# Substitutions in an antibody Fv against a DUF1871 family protein

The target is a DUF1871 family protein from Bacillaceae.

Target sequence: MKRLALPIVTKHINQWDPEYLLELGAPDDEYEYEIKQIVKAVLESKDEIEVAEAIQDTFRRAFDREYDYEECHTIAAKIWKELYE

Starting Fv, numbered sequentially along each chain: VH: EVQLQESGPSLVKPSQTLSLTCSVTGDSVARASWSWIRKFPGNKLEYMGYIRIRGITHYHPSLKSRISITRDTSKNQYYLQLNSVTTEDTATYYCARSNLEYWGQGTSVTVSS VL: DIVLTQSPATLSVTPGDSVSLSCRASQSIDDDLHWYQQKSHESPRLLIKYADELESGIPSRFSGSGSGTDFTLSINSVETEDFGMYFCQQREEQIGTFGGGTKLEIK

The predicted pose of the binder on its target:
Amino acid sequence: MKRLALPIVTKHINQWDPEYLLELGAPDDEYEYEIKQIVKAVLESKDEIEVAEAIQDTFRRAFDREYDYEECHTIAAKIWKELYE
Amino acid sequence: EVQLQESGPSLVKPSQTLSLTCSVTGDSVARASWSWIRKFPGNKLEYMGYIRIRGITHYHPSLKSRISITRDTSKNQYYLQLNSVTTEDTATYYCARSNLEYWGQGTSVTVSS
Amino acid sequence: DIVLTQSPATLSVTPGDSVSLSCRASQSIDDDLHWYQQKSHESPRLLIKYADELESGIPSRFSGSGSGTDFTLSINSVETEDFGMYFCQQREEQIGTFGGGTKLEIK
Repeated sequence: MKRLALPIVTKHINQWDPEYLLELGAPDDEYEYEIKQIVKAVLESKDEIEVAEAIQDTFRRAFDREYDYEECHTIAAKIWKELYE
Repeated sequence: EVQLQESGPSLVKPSQTLSLTCSVTGDSVARASWSWIRKFPGNKLEYMGYIRIRGITHYHPSLKSRISITRDTSKNQYYLQLNSVTTEDTATYYCARSNLEYWGQGTSVTVSS
Repeated sequence: DIVLTQSPATLSVTPGDSVSLSCRASQSIDDDLHWYQQKSHESPRLLIKYADELESGIPSRFSGSGSGTDFTLSINSVETEDFGMYFCQQREEQIGTFGGGTKLEIK
């Protein structure tokens, strides 16, 4: 399951690029730590709401600012659908 | 080819601040994440911390009260500042890109009276 | 915090021998375990990432295995250039820690 989740989470987090780091030229693995935390959360979560909260919490801790819940939920829904539906 | 080179003093007195510079060529300091790692006598490695794009920093918890990693993107350099050093800070200090595929040569620092 | 214990501390071998180096984590780190080599007067060099993924340019005599808490670096037919220190590192935490190292030396 982790092997399937990792590329799905990576794709959606990197496309989202909420800190514009990849747009600024960072390597494709710039969000690797955040992605690994979200993969763990995806595998433990019961629904996409929990995934959205995990995305929000992971990025808040990493970048020390608040993230819009609705934006995080949009990403979580894409991840959840591709992985579980 | 990415190359990193440490520079700074080889001898620092206890209670002083250790300041090191990493000069980077072949990559932009502004567009990647950069680490400091040290190796103690006895071959023990410690990952001290790193600085990310936009200046966000993450530090080893045991060093958090006295470490600072900064950068100057116009000089393509980044820096280590370690305050209030003791003899236990004697080590070889390495700069590295945070994926740890590229390392500097290392610089030996002794903390002694 | 996650402690990595490497054993043995020193391994004395003759070129041509095959060896295994152990790294044990204090808690599960899945496959987030990476191996480095450091020869005398050189900087560390990444050998293996994610327990078993050989880094580009590293000889195929090196291999890694394990998951969870128990990990192994294997060197098939040690060459004279392989002597030096070997370290494991976990990246399960944001600031990853290193093991205490294994010195591979000539017998």

All structures and binding outcomes here are computed predictions, not measurements.

## The VH loops and neighboring VL positions

The first mutant, VH Arg31Thr/Ser33Trp/Ile53Val, is predicted to bind far worse than the starting Fv, the initial baseline. In that baseline, VH Arg31 rests against target Gly25, VH Ser33 hydrogen-bonds to target Glu30, and VH Ile53 meets target Leu21 and Ala26. The mutant cannot be placed reliably on the target. Tryptophan may be too bulky for the serine's site, but the effects are inseparable.

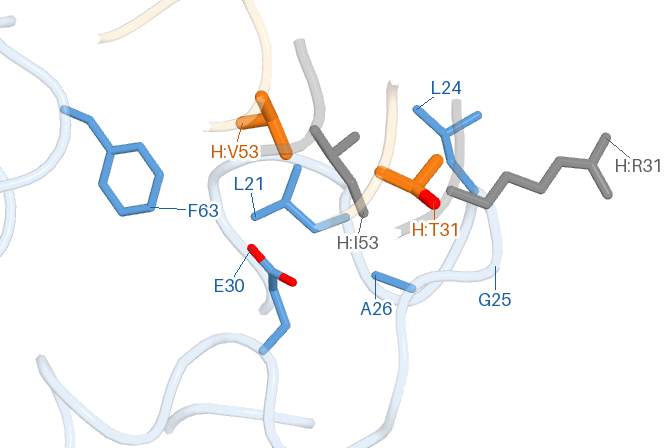
VH Ile53Val/Arg31Thr near target Leu21, Gly25 and Ala26, with old side chains gray, new ones orange and target residues blue. The close-ups each come from a single predicted structure, whose polar contacts are dashed; a bond that most other predictions lack is treated as absent in the text.

VH Arg54His/Ile56Val with VL Asp32Asn is predicted to bind worse. VH His54 hydrogen-bonds to target Glu19 but lacks arginine's salt bridge, and the shorter VH Val56 only grazes target Phe63. VL Asn32 gives up the salt bridge to target Lys36. A new hydrogen bond from VH Asn99 to target Asp29 apparently cannot repay these losses.

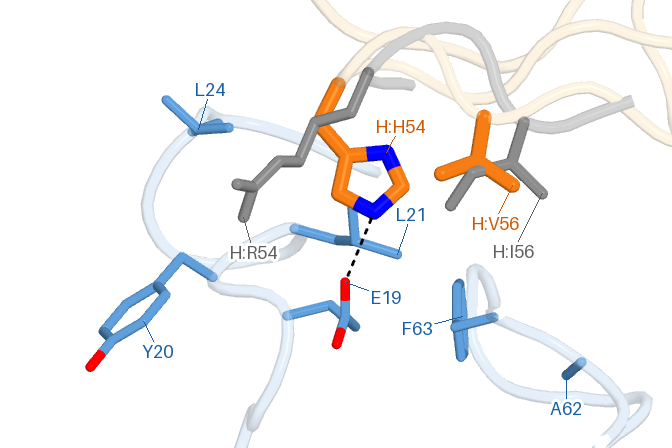
VH Arg54His/Ile56Val beside target Glu19, Leu21, Ala62 and Phe63.

With VH Ser33Gly/His58Lys and VL Gln94Ile, predicted binding is about the same, and the baseline stays. VH Lys58 adds a salt bridge to target Asp64 and a hydrogen bond to the backbone of target Arg61, while VL Ile94 contacts target Arg61 as well as Tyr33. These gains may offset the loss of the VH Ser33 bond to target Glu30 and the VL Asp32 bridge to target Lys36.

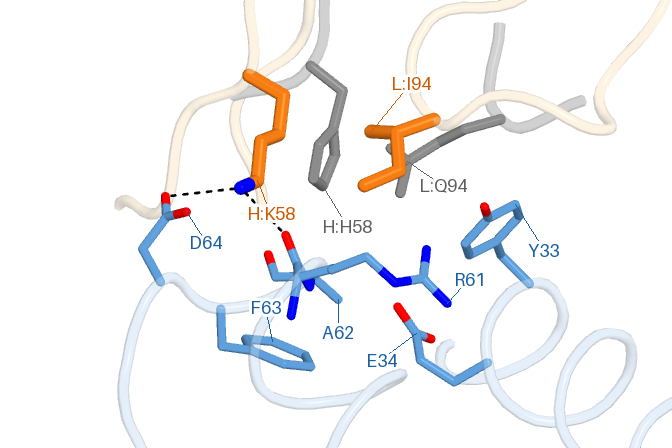
VH His58Lys and VL Gln94Ile with target Tyr33, Arg61, Ala62 and Asp64.

VH Ile56Asn with VL Glu93Ser is predicted to bind better and becomes the baseline. VH Asn56 keeps isoleucine's contact with target Phe63, and its amide hydrogen-bonds to the backbone of target Ala62, as VH His58 now does too. VL residue 93 only brushes target Tyr33 before and after. The new bonds are a plausible cause, although removing the VL charge may also contribute.

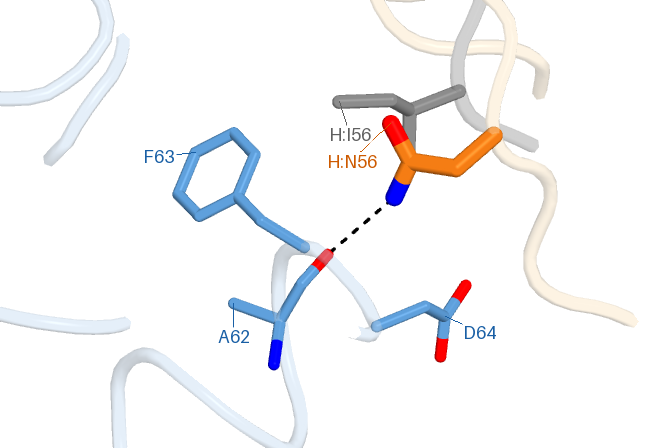
VH Ile56Asn next to target Ala62, Phe63 and Asp64.

VH Ser33Met/Ile53Val/Asn99Trp is predicted to bind far worse than this new baseline and yields no dependable model of the complex. It removes the VH Ser33 hydroxyl that bonds to target Glu30, shortens VH Ile53 where it meets target Leu21, Ala26 and Glu30, and puts a large ring where VH Asn99 skims target Asp29. Crowding and lost contacts are both possible causes.

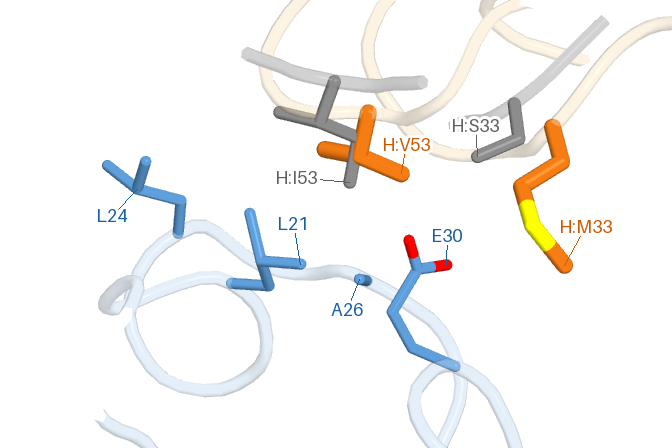
VH Ile53Val/Ser33Met among target Leu21, Leu24, Ala26 and Glu30.

The mutant pairing VH Asn56Phe with VL Arg91Glu is predicted to bind worse. VH Phe56 still lies against target Phe63, but neither it nor VH His58 bonds to the target Ala62 backbone. VL residue 91 keeps its main-chain hydrogen bond to target Lys36 despite the charge reversal. This suggests that nonpolar contact at VH 56 cannot replace the amide's bond.

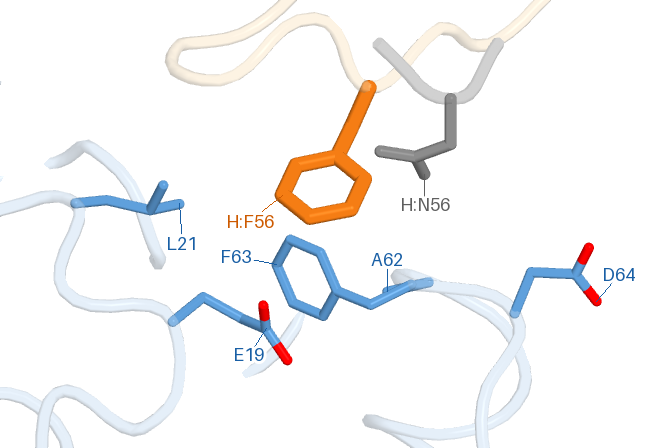
VH Asn56Phe with target Ala62, Phe63 and Asp64.

For VH Ser33Asp/Arg54Tyr, predicted binding is far worse, and the Fv's position on the target is uncertain. Judging from the baseline, VH Asp33 would set a negative charge beside target Glu30, while VH Tyr54 could not form arginine's salt bridge with target Glu19. Both seem poor matches for this acidic surface.

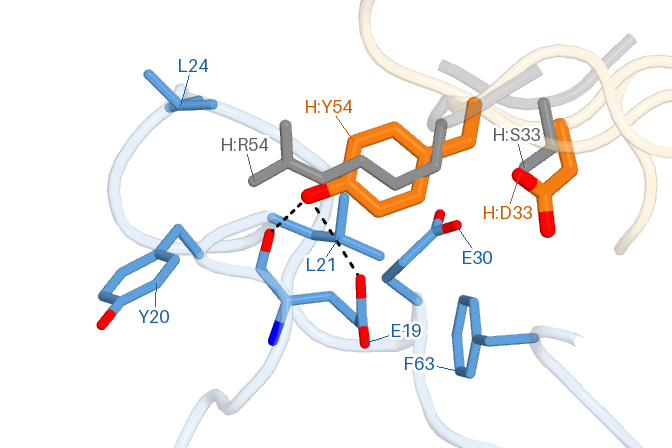
VH Arg54Tyr/Ser33Asp with target Glu19, Leu21 and Glu30.

VH Arg54Gly/His58Asn is predicted to bind far worse. VH Gly54 loses the salt bridge and hydrogen bond to target Glu19, and VH Asn58 hardly reaches target Ala62. Other contacts go too: VH Ile53 with target Leu21, the VH Asn56 bond to target Ala62, and the VL Asp31 bridge to target Lys2. The two original side chains may therefore help seat the whole Fv.

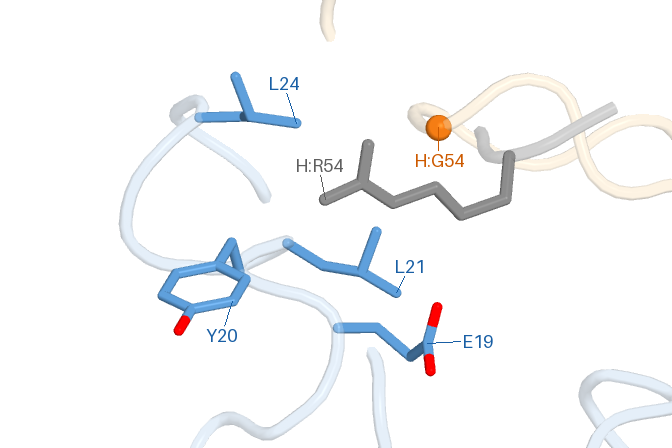
VH Arg54Gly near target Glu19, Tyr20, Leu21 and Leu24.

## Polar contacts across VH and VL

A mutant carrying VH Ser33Gly/Asn56Gly and VL Arg91Tyr is predicted to bind far worse, with no reliable binding geometry. The glycines remove the side chains that bond to target Glu30 and Ala62, and tyrosine adds a ring near target Lys36. Because VH Gly33 is tolerated in an earlier combination, the other substitutions, or the absence of compensating contacts, probably contribute.

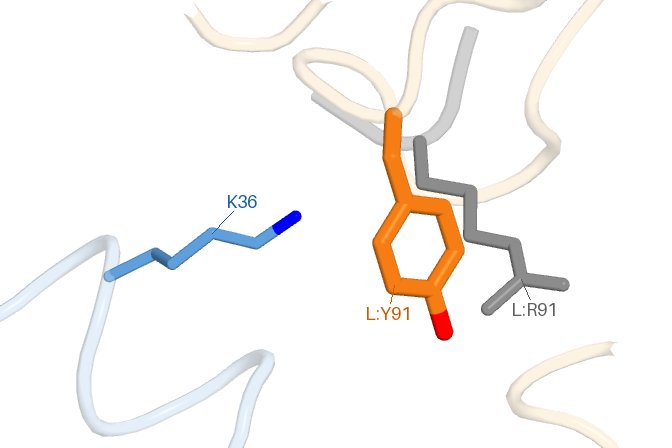
VL Arg91Tyr and target Lys36.

VL Ser93Thr/Gln94Glu leaves predicted binding essentially unchanged and is not carried forward. VL Thr93 touches target Tyr33 as lightly as serine does, and VL Glu94 lies against that tyrosine like the similarly shaped glutamine. The added charge finds no salt-bridge partner.

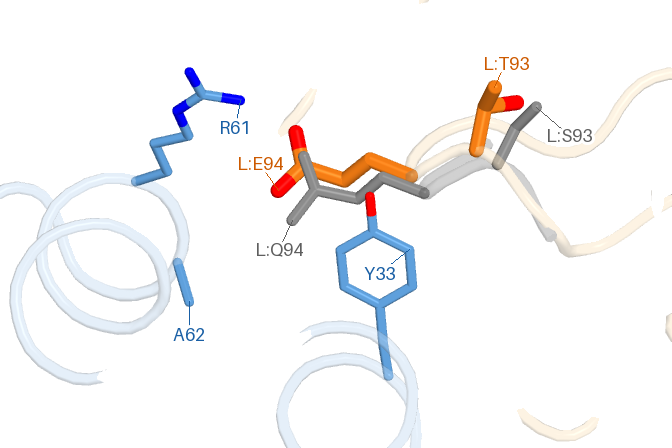
VL Gln94Glu/Ser93Thr beside target Tyr33, Arg61 and Ala62.

VH Arg52Leu with VL Asp31Val/Asp32Glu is predicted to bind far worse, and no trustworthy complex emerges. In the baseline, VH Arg52 forms salt bridges with target Glu30 and Glu34, bonds to the backbone of the former and leans on target Phe63. Leucine can supply none of those polar interactions. VL Val31 also removes a partner for target Lys2, and VL Glu32 lengthens the partner of target Lys36, so disrupted charge pairing is a likely cause.

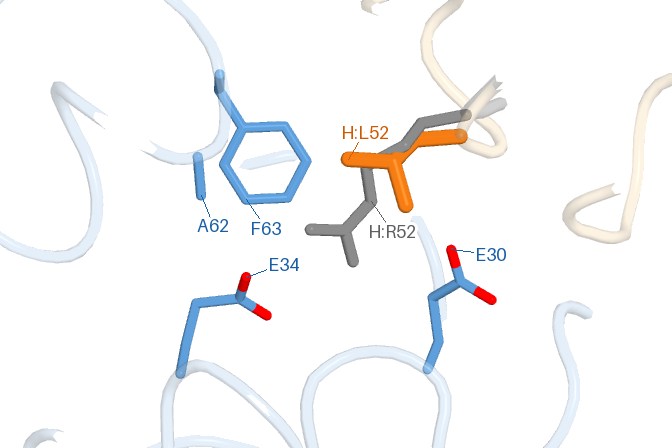
VH Arg52Leu laid onto the baseline's pose, with target Glu30, Glu34, Ala62 and Phe63.

Combining VH Ser33Pro with VL Arg91Leu gives far worse predicted binding. VH Pro33 has only a glancing contact with target Glu30 in place of serine's hydrogen bond, whereas VL Leu91 retains the main-chain bond to target Lys36. The missing hydroxyl, or proline's constraint on the loop, may be responsible, though a role for the VL arginine cannot be excluded.

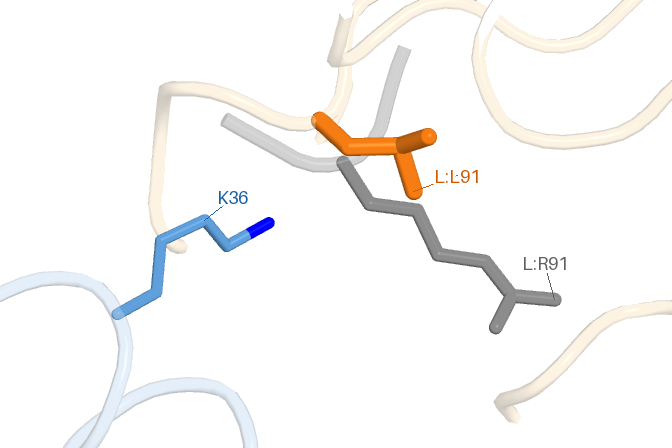
VL Arg91Leu next to target Lys36.

VH Arg54Phe with VL Ser93Tyr is predicted to bind far worse, and its contacts are too uncertain to interpret. Phenylalanine cannot pair with target Glu19, and tyrosine adds bulk near target Tyr33. Histidine, tyrosine, glycine and phenylalanine at VH 54 all occur in poorer mutants, which suggests that arginine's charge matters, although none is tested alone.

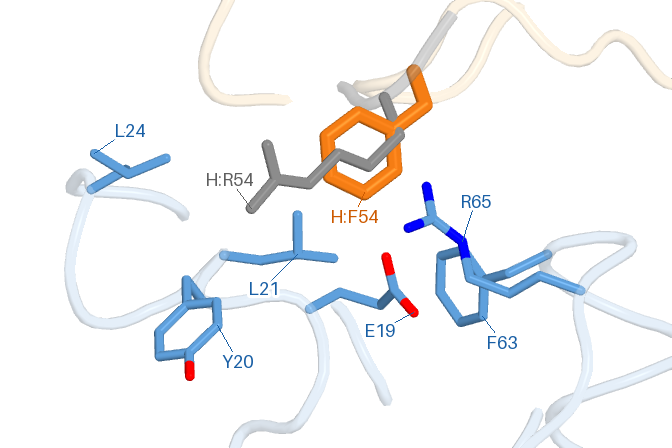
VH Arg54Phe among target Glu19, Leu21, Leu24 and Phe63.

With VH Asn56Ser and VL Asp30Glu, the Fv is predicted to bind far worse. VL Glu30 preserves the salt bridge to target Lys2, but VH Ser56 loses the bond to the target Ala62 backbone and most of the contact with target Phe63. Serine, though polar, appears too short to do asparagine's work.

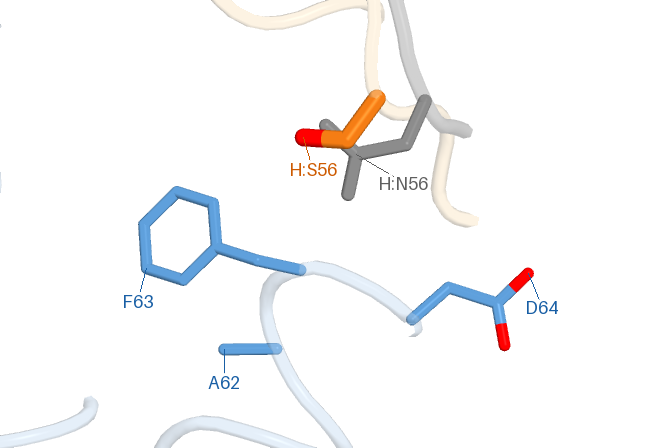
VH Asn56Ser beside target Ala62, Phe63 and Asp64.

## The VL side of the interface and accompanying VH positions

VH Arg31Tyr/His58Tyr with VL Tyr50Asp is predicted to bind far worse. VH Tyr31 settles against target Leu24, and VH Tyr58 keeps a bond to the target Ala62 backbone, but VH Asn56 loses its own. VL Asp50 gains a salt bridge to target Lys36, while VL Arg91 loses its bond to that lysine. The aspartate also replaces tyrosine's hydrogen bond to target Glu32 with a close like charge, which is probably repulsive.

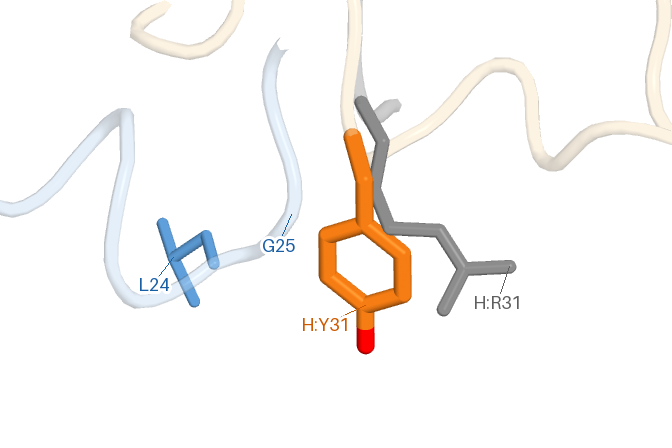
VH Arg31Tyr with target Leu24 and Gly25.

VL Leu33Val/Glu92Trp/Gln94Glu is predicted to bind better and is carried forward as the baseline. VL Trp92 trades the salt bridge with target Lys40 for packing against it, a natural fit between a broad ring and lysine's long chain. VL Glu94 adds a main-chain hydrogen bond to target Tyr33, and VL residue 33 has no stable target contact in either form. Since VL Glu94 appears earlier in a neutral mutant, the tryptophan is a plausible contributor, but it is not isolated.

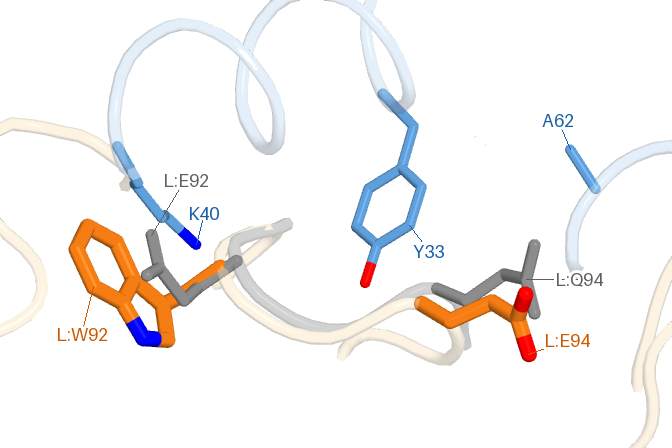
VL Glu92Trp/Gln94Glu with target Tyr33, Lys40 and Ala62.

VH Ser98Ala with VL Glu94Asp is predicted to bind better and replaces the baseline. VL Asp94 keeps both the main-chain bond and the packing with target Tyr33, and neither residue at VH 98 engages the target consistently. VL Asp32 loses its packing against target Lys36 but retains the salt bridge. These contacts do not explain the gain.

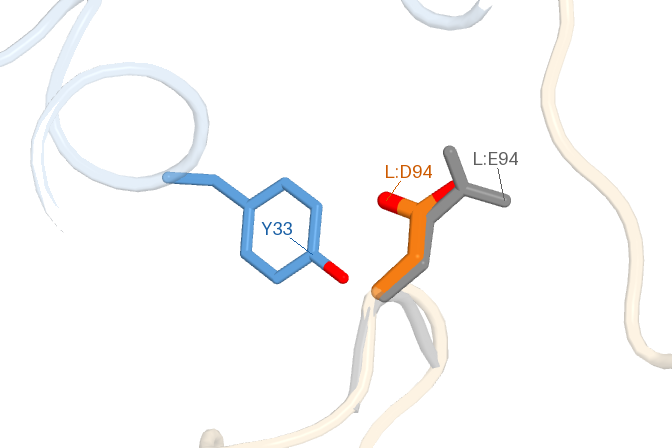
VL Glu94Asp beside target Tyr33.

## The whole interface

The best design carries VH Ile56Asn/Ser98Ala and VL Leu33Val/Glu92Trp/Glu93Ser/Gln94Asp. It is predicted to bind far better than the starting Fv, and its interface is modelled with confidence.

Final Fv: VH: EVQLQESGPSLVKPSQTLSLTCSVTGDSVARASWSWIRKFPGNKLEYMGYIRIRGNTHYHPSLKSRISITRDTSKNQYYLQLNSVTTEDTATYYCARANLEYWGQGTSVTVSS VL: DIVLTQSPATLSVTPGDSVSLSCRASQSIDDDVHWYQQKSHESPRLLIKYADELESGIPSRFSGSGSGTDFTLSINSVETEDFGMYFCQQRWSDIGTFGGGTKLEIK

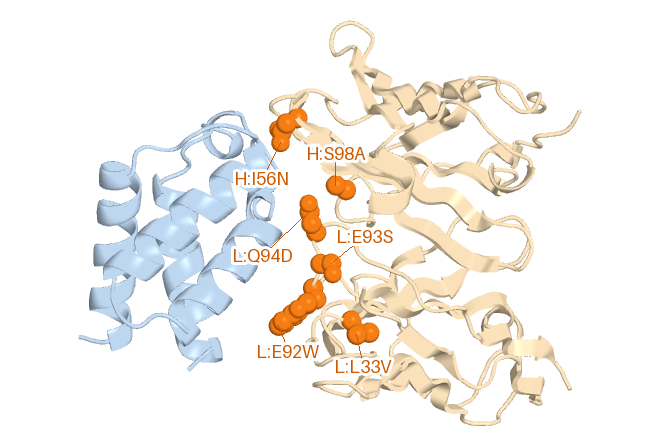
The final complex, with the target pale blue, the Fv pale orange and side chains that differ from the start as orange spheres.

On VH, the predictions favor arginines facing the target's acidic patch: Arg52 for target Glu30 and Glu34, and Arg54 for target Glu19. They also favor a small residue at VH 33, preferably serine to bond with target Glu30, and nonpolar VH Ile53 against target Leu21 and Ala26. VH Asn56 and His58 supply hydrogen bonds to the target Ala62 backbone, with the asparagine also covering target Phe63.

On VL, the favored pattern is aspartates at 30 to 32 for target Lys2 and Lys36, Tyr50 for target Glu32, and Trp92 against target Lys40. VL 94 accepts several side chains against target Tyr33. VL Arg91 bonds through its main chain, yet every mutant replacing it fares worse.

Because every mutant combines substitutions, these preferences are inferences. The predictions argue against bulk, proline or negative charge at VH 33, removal of the arginine at VH 52 or 54, very short or nonpolar replacements for VH Asn56, and an acid at VL 50 beside target Glu32.